Side-chain replacements in an antibody Fv modelled against an ArsR-family regulator

The target is an ArsR-family transcriptional regulator from Actinomycetes, possibly a single domain of it. The binder is an antibody Fv, with heavy (HC) and light (LC) chains each numbered sequentially. All structures and outcomes here come from computational prediction, not from experiment.

Target sequence: MSASAGLSPAATRDTQDLAKVLRVIADPVRLQLIALLADAPDQEACVCDLVEGTGLTQPTISHHLKKIHEVGLLDRERRGVWVYYRLRDGAMDAVAQQFSALGRPGA

Starting design: VH: QVQLQQPGTDLVKPGASVKLSCKASGYDFEDLQMHWVKQRPGQGLEWIGNIYSDDDEINQNEKFKNKATLTVDKSSSTAYMHLSSLTSEDSAVYYCAILDDGYKYWGQGTTLTVSS VL: DIVMTQSQKFMSTSVGDRVSVTCKASQNIEKRLAWYQQKPGQSPKALIYSATNRRSGVPDRFTGSGSGTDFTLTISDVQSEDLTEYFCEQLDVLPLTFGGGTKLEIK

A model of the two together, with the target as the first chain:
């Protein structure tokens, strides 16, 4: 519903939602975690496996994953005593499309 | 500093019930999983179950399904395990423990004695 | 249920020696294993998590190794306070299960 000739109320709301996501992922640790999830089988991992990939403590990783999850980029599931996070299908593509659309006239 | 406070001993009669307590301090109680473990002399350790403090979700060893009931009280930062229909086989040390980072932080344990 | 076997119930050693305590899982548990020390009349204390990671504050002489089904806790330069009981816990599959324990004794 983007207007080809100018700004609309829907475009303003979309930029607020996009800004919230961008503020969360504008963090090198969070980008690293997203990349690790994207490369993992089925785009998922438990927090314990991500410790080896980052060198960070498990509480630190859990904190970052909760923040990424809160903006809708991850799914979260308990399996036994472990917490698994999964990168939602198409979530990063959707962010990229919204971001690219800002730079195009009349998009 | 995480601390788990358990009563040191409890003495009960066969057929009775008991409610064991475990008070947590120095940890965010709203974001933990509390575990309970039974240890009898010379018999090793048996996992009873866990409860998540945020939503009260429980996983329980089938062996203890009709013996133990796990609850949490967020307002007092206390986890409870209710043991029913006590027999001499229930005499043991019962530990509460928080599982974090792939290992347990253990309380000091409550020694339960079931005797006439 | 996953059976955790510590084949040696007792091991004799001397102060200054190197000793290895073993733990075998009845199926692949990846690295989802912790090692605990328990002194008489005390609650267990964690030494190693995720099979190989030393808990903060644990002396460097304690080393965990292994993955899959075969795990080892190695104590180099054994001290008198190390002459106590050690057991493993698998954290992969519910119900969580423990090894039977290995007690280190003075030779």
């Amino acid at each position: 519903m983007s207007a080809s000739a100018g700004l609309s109320p829907a475009a303003t709301r979309d930029t607020q939602d996009l800004a919230k996501v961008l503020r969360v992922i504008a963090d090198p640790v969070r980008l690293q975690l997203i990349a690790l999830l994207a490369d993992a089988p089925d785009q998922e991992a438990c927090v314990c496996d991500l410790v080896e990939g980052t060198g960070l403590t498990q509480p630190t990783i859990s904190h970052h994953l909760k923040k990424i999850h809160e903006v809708g980029l991850l799914d979260r599931e308990r399996r036994g005593v472990w917490v698994y996070y999964r990168l939602r299908d198409g979530a990063m593509d959707a962010v990229a499309q919204q971001f690219s659309a800002l730079g195009r006239p009349g998009a | 500093q995480v601390q788990l406070q358990q009563p040191g001993t409890d003495l009960v009669k066969p057929g009775a019930s008991v409610k064991l307590s475990c008070k947590a301090s120095g940890y965010d109680f709203e974001d933990l999983q509390m575990h309970w473990v039974k240890q009898r002399p010379g018999q090793g350790l048996e996992w009873i179950g866990n409860i998540y403090s945020d939503d009260d979700e429980i996983n329980q060893n089938e062996k203890f399904k009709n013996k133990a009931t796990l609850t949490v009280d967020k307002s007092s930062s206390t986890a409870y395990m209710h043991l029913s229909s006590l027999t001499s086989e229930d005499s043991a040390v019962y530990y509460c423990a928080i599982l974090d980072d792939g290992y347990k932080y253990w309380g000091q344990g409550t020694t339960l004695t079931v005797s006439s | 249920d996953i059976v955790m076997t510590q084949s040696q119930k007792f091991m004799s050693t001397s102060v200054g020696d190197r000793v290895s305590v073993t733990c075998k899982a009845s199926q692949n548990i990846e690295k989802r294993l912790a090692w605990y020390q328990q002194k008489p009349g005390q609650s267990p204390k964690a030494l190693i998590y995720s099979a190989t990671n030393r808990r903060s504050g644990v002396p460097d002489r304690f080393t965990g190794s292994g993955s899959g089904t075969d795990f080892t806790l190695t104590i180099s330069d054994v001290q008198s306070e190390d002459l106590t009981e050690y057991f493993c816990e698998q954290l992969d599959v519910l119900p969580l299960t423990f090894g039977g324990g290995t007690k280190l004794e003075i030779k």

The starting site is a target loop, G80 and V81, with flanking strand residues R78, W82 and Y84. HC D54, D55 and E57 form salt bridges with R78, while HC Q33, HC Y52 and LC L91 hydrogen-bond to the target's backbone. Leucines from both chains cover the loop, and LC R32 meets W82 and Y84.

1. For predicted binding, HC H35Y with LC K31R is very harmful. HC H35 grazes target V81, whereas LC K31 has no steady contact. The variant cannot be placed confidently. Tyrosine may crowd the loop, but the two replacements cannot be separated.

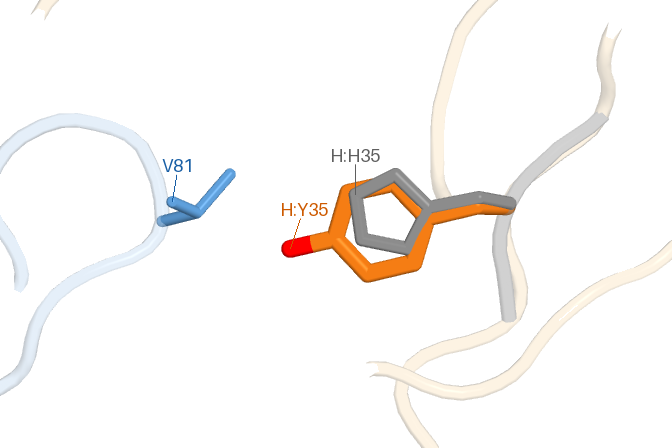
HC H35Y near target V81, with the variant laid onto the earlier pose (old side chain gray, new orange, target blue). Here and below, any dashes link polar atoms that lie close in one sampled model; a bond that most other predictions lack is treated as absent in the text.

2. Applied to the starting design, HC S53P with LC D92P is predicted to be strongly detrimental. HC S53 lacks steady target contact and LC D92 only brushes W82, yet no reliable pose remains. Each adjoins a residue that hydrogen-bonds to the target's backbone, so proline may distort an important binder loop.

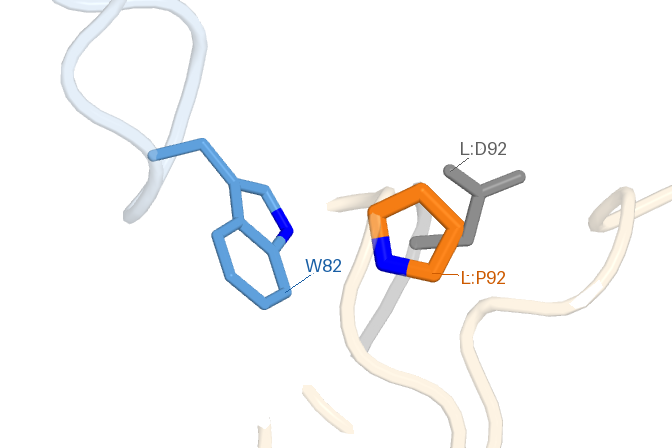
LC D92P beside target W82.

3. Given LC D92L and L96P, the model expects diminished binding. LC 92 stays marginal to target W82, while proline at LC 96 nearly loses the leucine's packing against V81. HC H35 and LC L91 now pack on V81, and HC D100 on Q58, but HC Y52 loses its bond to G80. The new contacts apparently do not compensate.

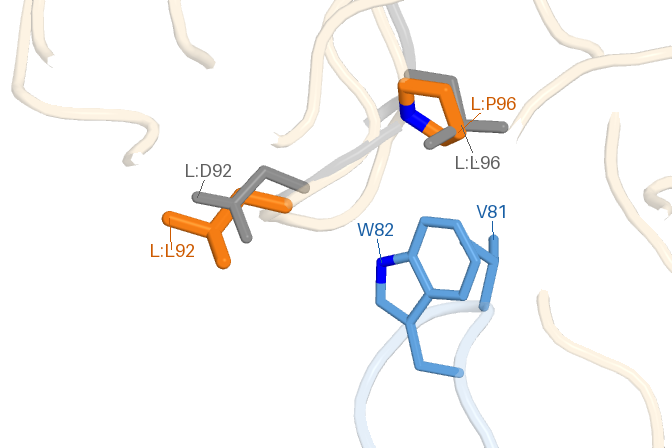
LC L96P and D92L with target V81 and W82.

4. The HC Y52L, LC L96F variant is predicted to bind far more weakly than the best design so far. No dependable pose emerges. Leucine lacks the ring that lies against target R78 and the hydroxyl that can bond to G80, while phenylalanine may be too bulky beside V81.

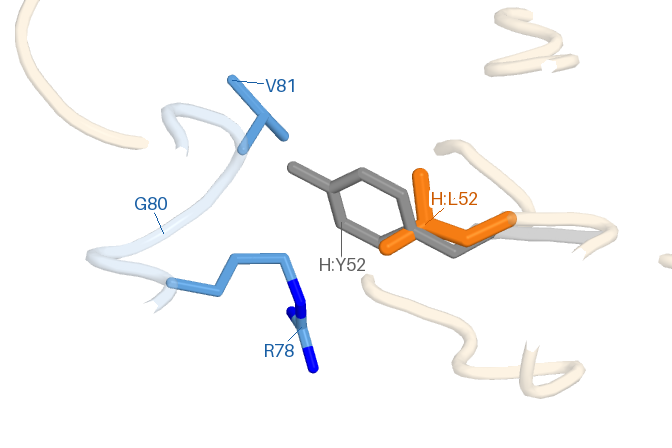
HC Y52L with target R78, G80 and V81.

5. For modelled binding, combining HC Y52R, D55K and G102D with LC L94F is severely harmful. The complex becomes uncertain. Two positive charges replace partners of target R78 and plausibly repel it. The other replacements add bulk where HC G102 skims Q58 and W82 and where LC L94 covers G80.

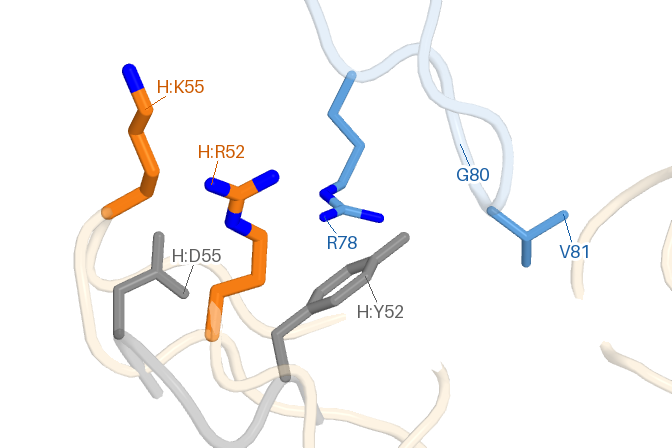
HC Y52R and D55K with target R78, G80 and V81.

6. Applied together, HC E30D and L32Y with LC T52S and D92P are predicted to be highly detrimental. Of the original residues, only LC D92 approaches the target, at W82. As in trial 2, no convincing pose survives, which casts suspicion on the shared proline without isolating it.

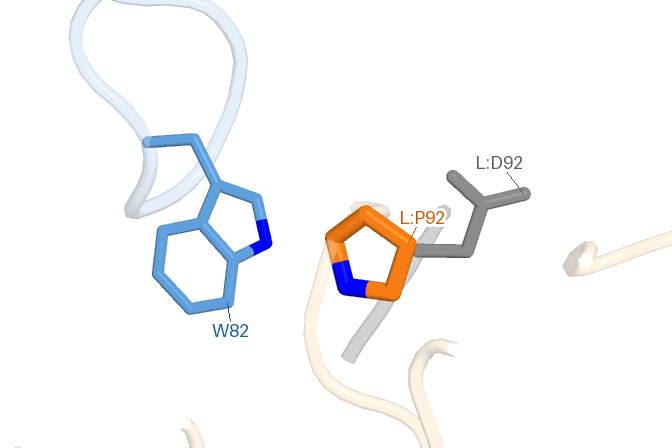
LC D92P next to target W82.

7. Given HC Y52G and L99M, the model expects greatly diminished binding. Methionine keeps target V81 and reaches W82, but glycine gives up the tyrosine's contacts. The pose shifts: HC D54 loses its R78 salt bridge, while HC Q33 bonds to R78 and LC N53 to E52. The missing ring is a plausible cause.

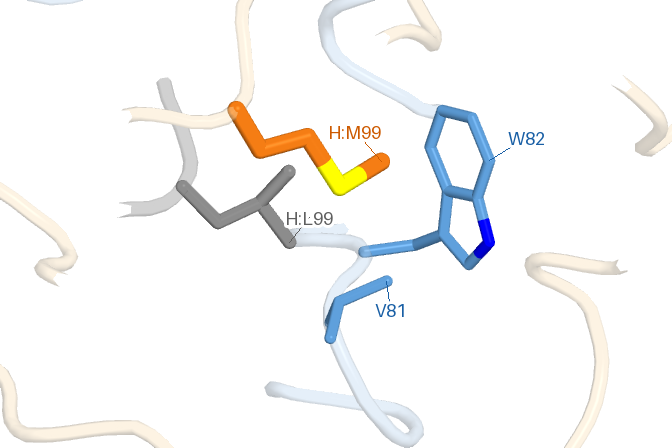
HC L99M with target V81 and W82.

8. The HC Y52W, LC N53K variant is a stronger predicted binder and becomes the best design so far. Tryptophan forgoes the bond to target G80 but spreads its larger ring across R78, V81 and V83. At LC 53, previously without steady contact, lysine forms a salt bridge with E52 on a target helix. Either change could supply the gain.

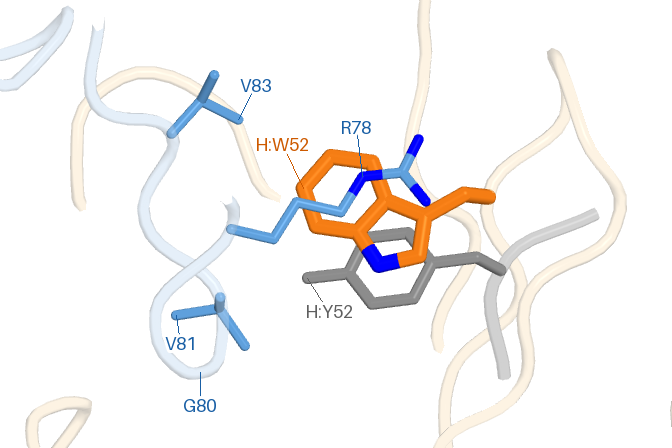
HC Y52W with target R78, G80, V81 and V83.

9. For predicted binding, HC F29A with E30D is beneficial, and both are carried forward. Alanine packs against target P59, where phenylalanine had no steady contact, and aspartate turns a glancing contact with K66 into a salt bridge. HC D31 gains a hydrogen bond to S62 as HC D100 loses one to Q58. Smaller side chains may let this first HC loop settle against the helix.

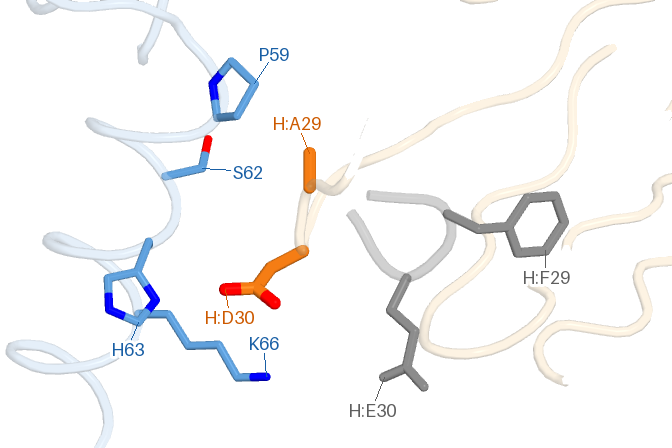
HC E30D and F29A with target P59, S62, H63 and K66, the old binder laid onto the new pose.

10. Applied to this new design, HC Y27D with D55G is predicted to be detrimental. The first removes packing against target P59, the second a salt bridge with R78. HC D31 trades S62 for salt bridges with R76 and R78, and HC D101 meets Q58, but these gains seem insufficient.

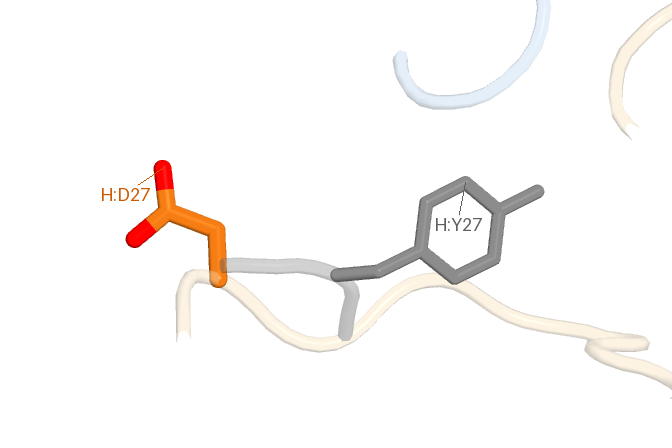
HC Y27D, with the old binder laid onto the new pose and no target residue close enough to draw.

11. Given HC D28Q, D31Y and Y103L with LC V93I, the model expects improved binding, and all four are retained. The contacts do not readily explain this. HC 31 exchanges hydrogen bonds to target Q58 and S62 for faint contact with S62 and V83. HC 28 still grazes P59, and the other two lack steady contact. HC D101 swaps its backbone bond to Q58 for packing against W82.

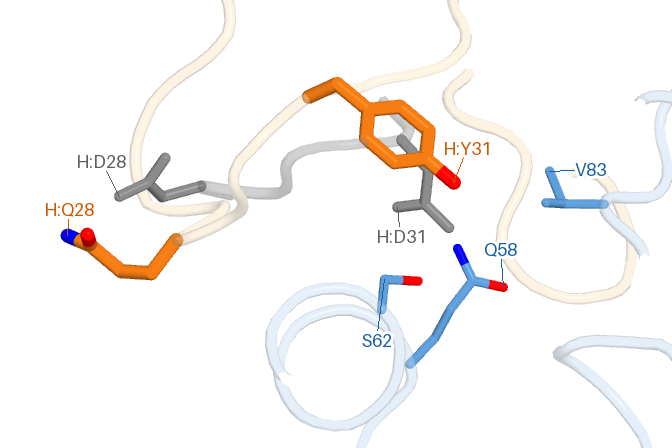
HC D31Y and D28Q with target Q58, S62 and V83.

12. The HC D30T, D100Y variant is a much weaker predicted binder than the best design so far. HC D30 now hydrogen-bonds to target H63 and packs against H63 and K66, whereas threonine scarcely reaches K66. Tyrosine preserves the Q58 contact at HC 100, but HC Q33 stops packing against V81. Losing an acid beside the basic helix face may contribute.

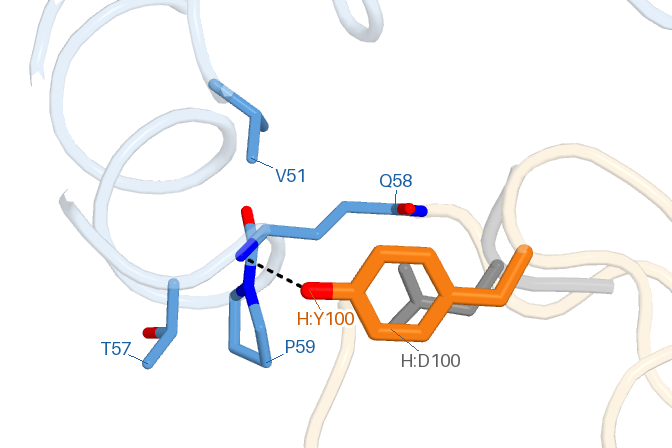
HC D100Y with target V51, T57, Q58 and P59.

13. For modelled binding, HC D100T with D101I is harmful. Threonine only skims target Q58 and W82, where aspartate packed against Q58. Isoleucine keeps W82 and adds C48 and V51. This wider nonpolar contact may not offset the loosening at Q58 or the removal of two charges.

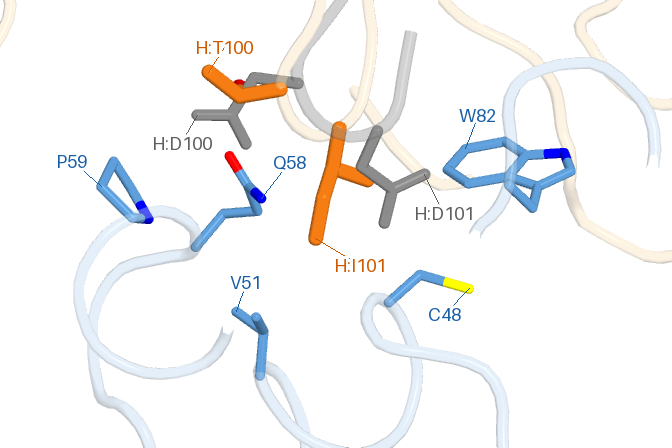
HC D101I and D100T with target C48, V51, Q58, P59 and W82.

14. Applied to the best design so far, HC D54E with LC R32Y is predicted to be essentially neutral, and neither is kept. The longer glutamate retains salt bridges with target R76 and R78 and adds K66. Tyrosine reproduces the arginine's contacts with W82 and Y84. LC K31 gains a salt bridge with D49, while HC D101 leaves W82. Additional salt bridges thus need not improve the prediction.

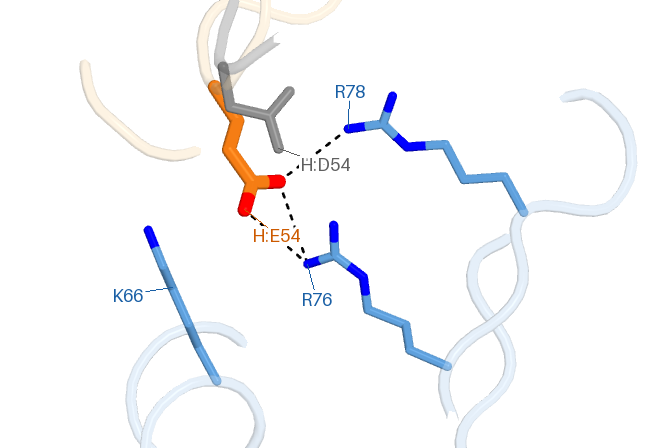
HC D54E with target K66, R76 and R78.

15. Given HC D30N, N50I and W52Y with LC L91V, the model expects sharply diminished binding. No trustworthy pose is found. The replacements neutralise the partner of target H63 and K66, shrink the ring over R78, and introduce branched side chains near V81 and W82. Tyrosine at HC 52 supported the starting pose, so it is unlikely to explain the whole loss.

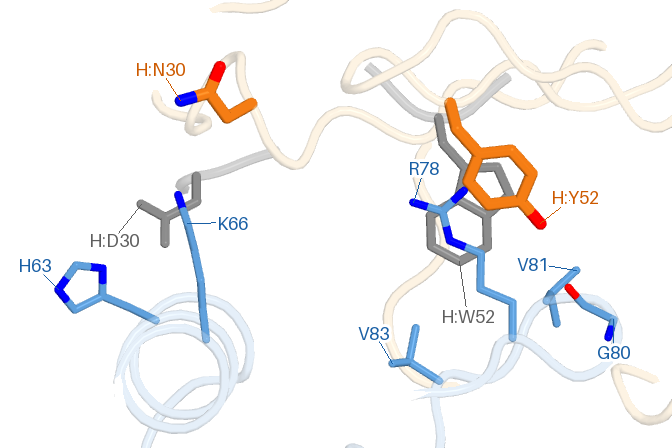
HC W52Y and D30N with target H63, K66, R78, G80, V81 and V83, the variant laid onto the earlier pose.

16. The HC W52I, LC L91I variant is predicted to bind far more weakly. At LC 91, isoleucine keeps the backbone bond to target W82 and adds packing. At HC 52, it keeps R78 but loses V81 and V83. HC D54 exchanges R78 for K66, and HC D55 gains R76. The missing aromatic surface is the likelier cause, in keeping with trials 4 and 7.

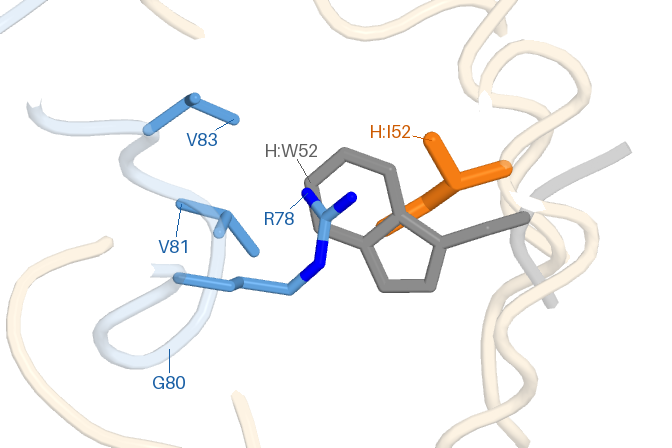
HC W52I with target R78, G80, V81 and V83.

The best design overall comes from trial 11. It carries HC D28Q, F29A, E30D, D31Y, Y52W and Y103L with LC N53K and V93I. Its modelled interface is confident, and its predicted binding is far better than that of the start.

Final design: VH: QVQLQQPGTDLVKPGASVKLSCKASGYQADYLQMHWVKQRPGQGLEWIGNIWSDDDEINQNEKFKNKATLTVDKSSSTAYMHLSSLTSEDSAVYYCAILDDGLKYWGQGTTLTVSS VL: DIVMTQSQKFMSTSVGDRVSVTCKASQNIEKRLAWYQQKPGQSPKALIYSATKRRSGVPDRFTGSGSGTDFTLTISDVQSEDLTEYFCEQLDILPLTFGGGTKLEIK

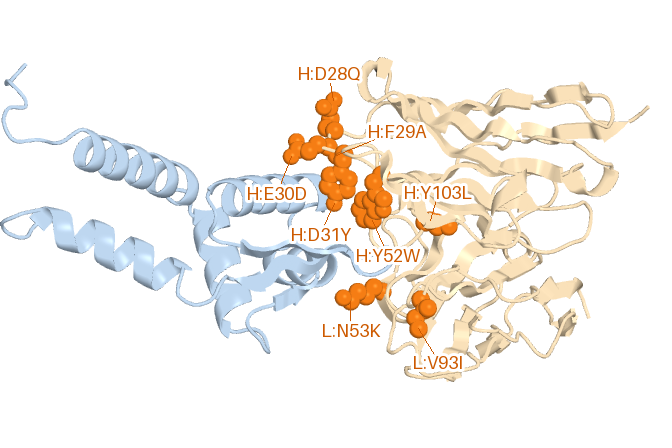
The final complex, with the target pale blue, the binder pale orange and side chains that differ from the start as orange spheres.

The predictions favour a binder that encloses the target's G80–V81 loop, with tryptophan at HC 52, leucines at HC 99, LC 94 and LC 96, and HC Q33 and H35 alongside. LC L91 and R32 hold the adjoining strand, although tyrosine appears tolerated at LC 32. Acids at HC 54, 55 and 57 complement target R76 and R78. On the helices, the favoured arrangement sets HC Y27 and a small HC 29 against P59, aspartate at HC 30 against H63 and K66, HC D100 against Q58, and lysine at LC 53 against E52.

Because every replacement is tested in company, these preferences remain inferences. The predictions disfavour non-aromatic residues at HC 52, positive charge facing R78, loss of the aspartates at HC 30, 55 and 100, prolines in the contacting loops, and extra bulk at HC 35 or LC 96 beside V81.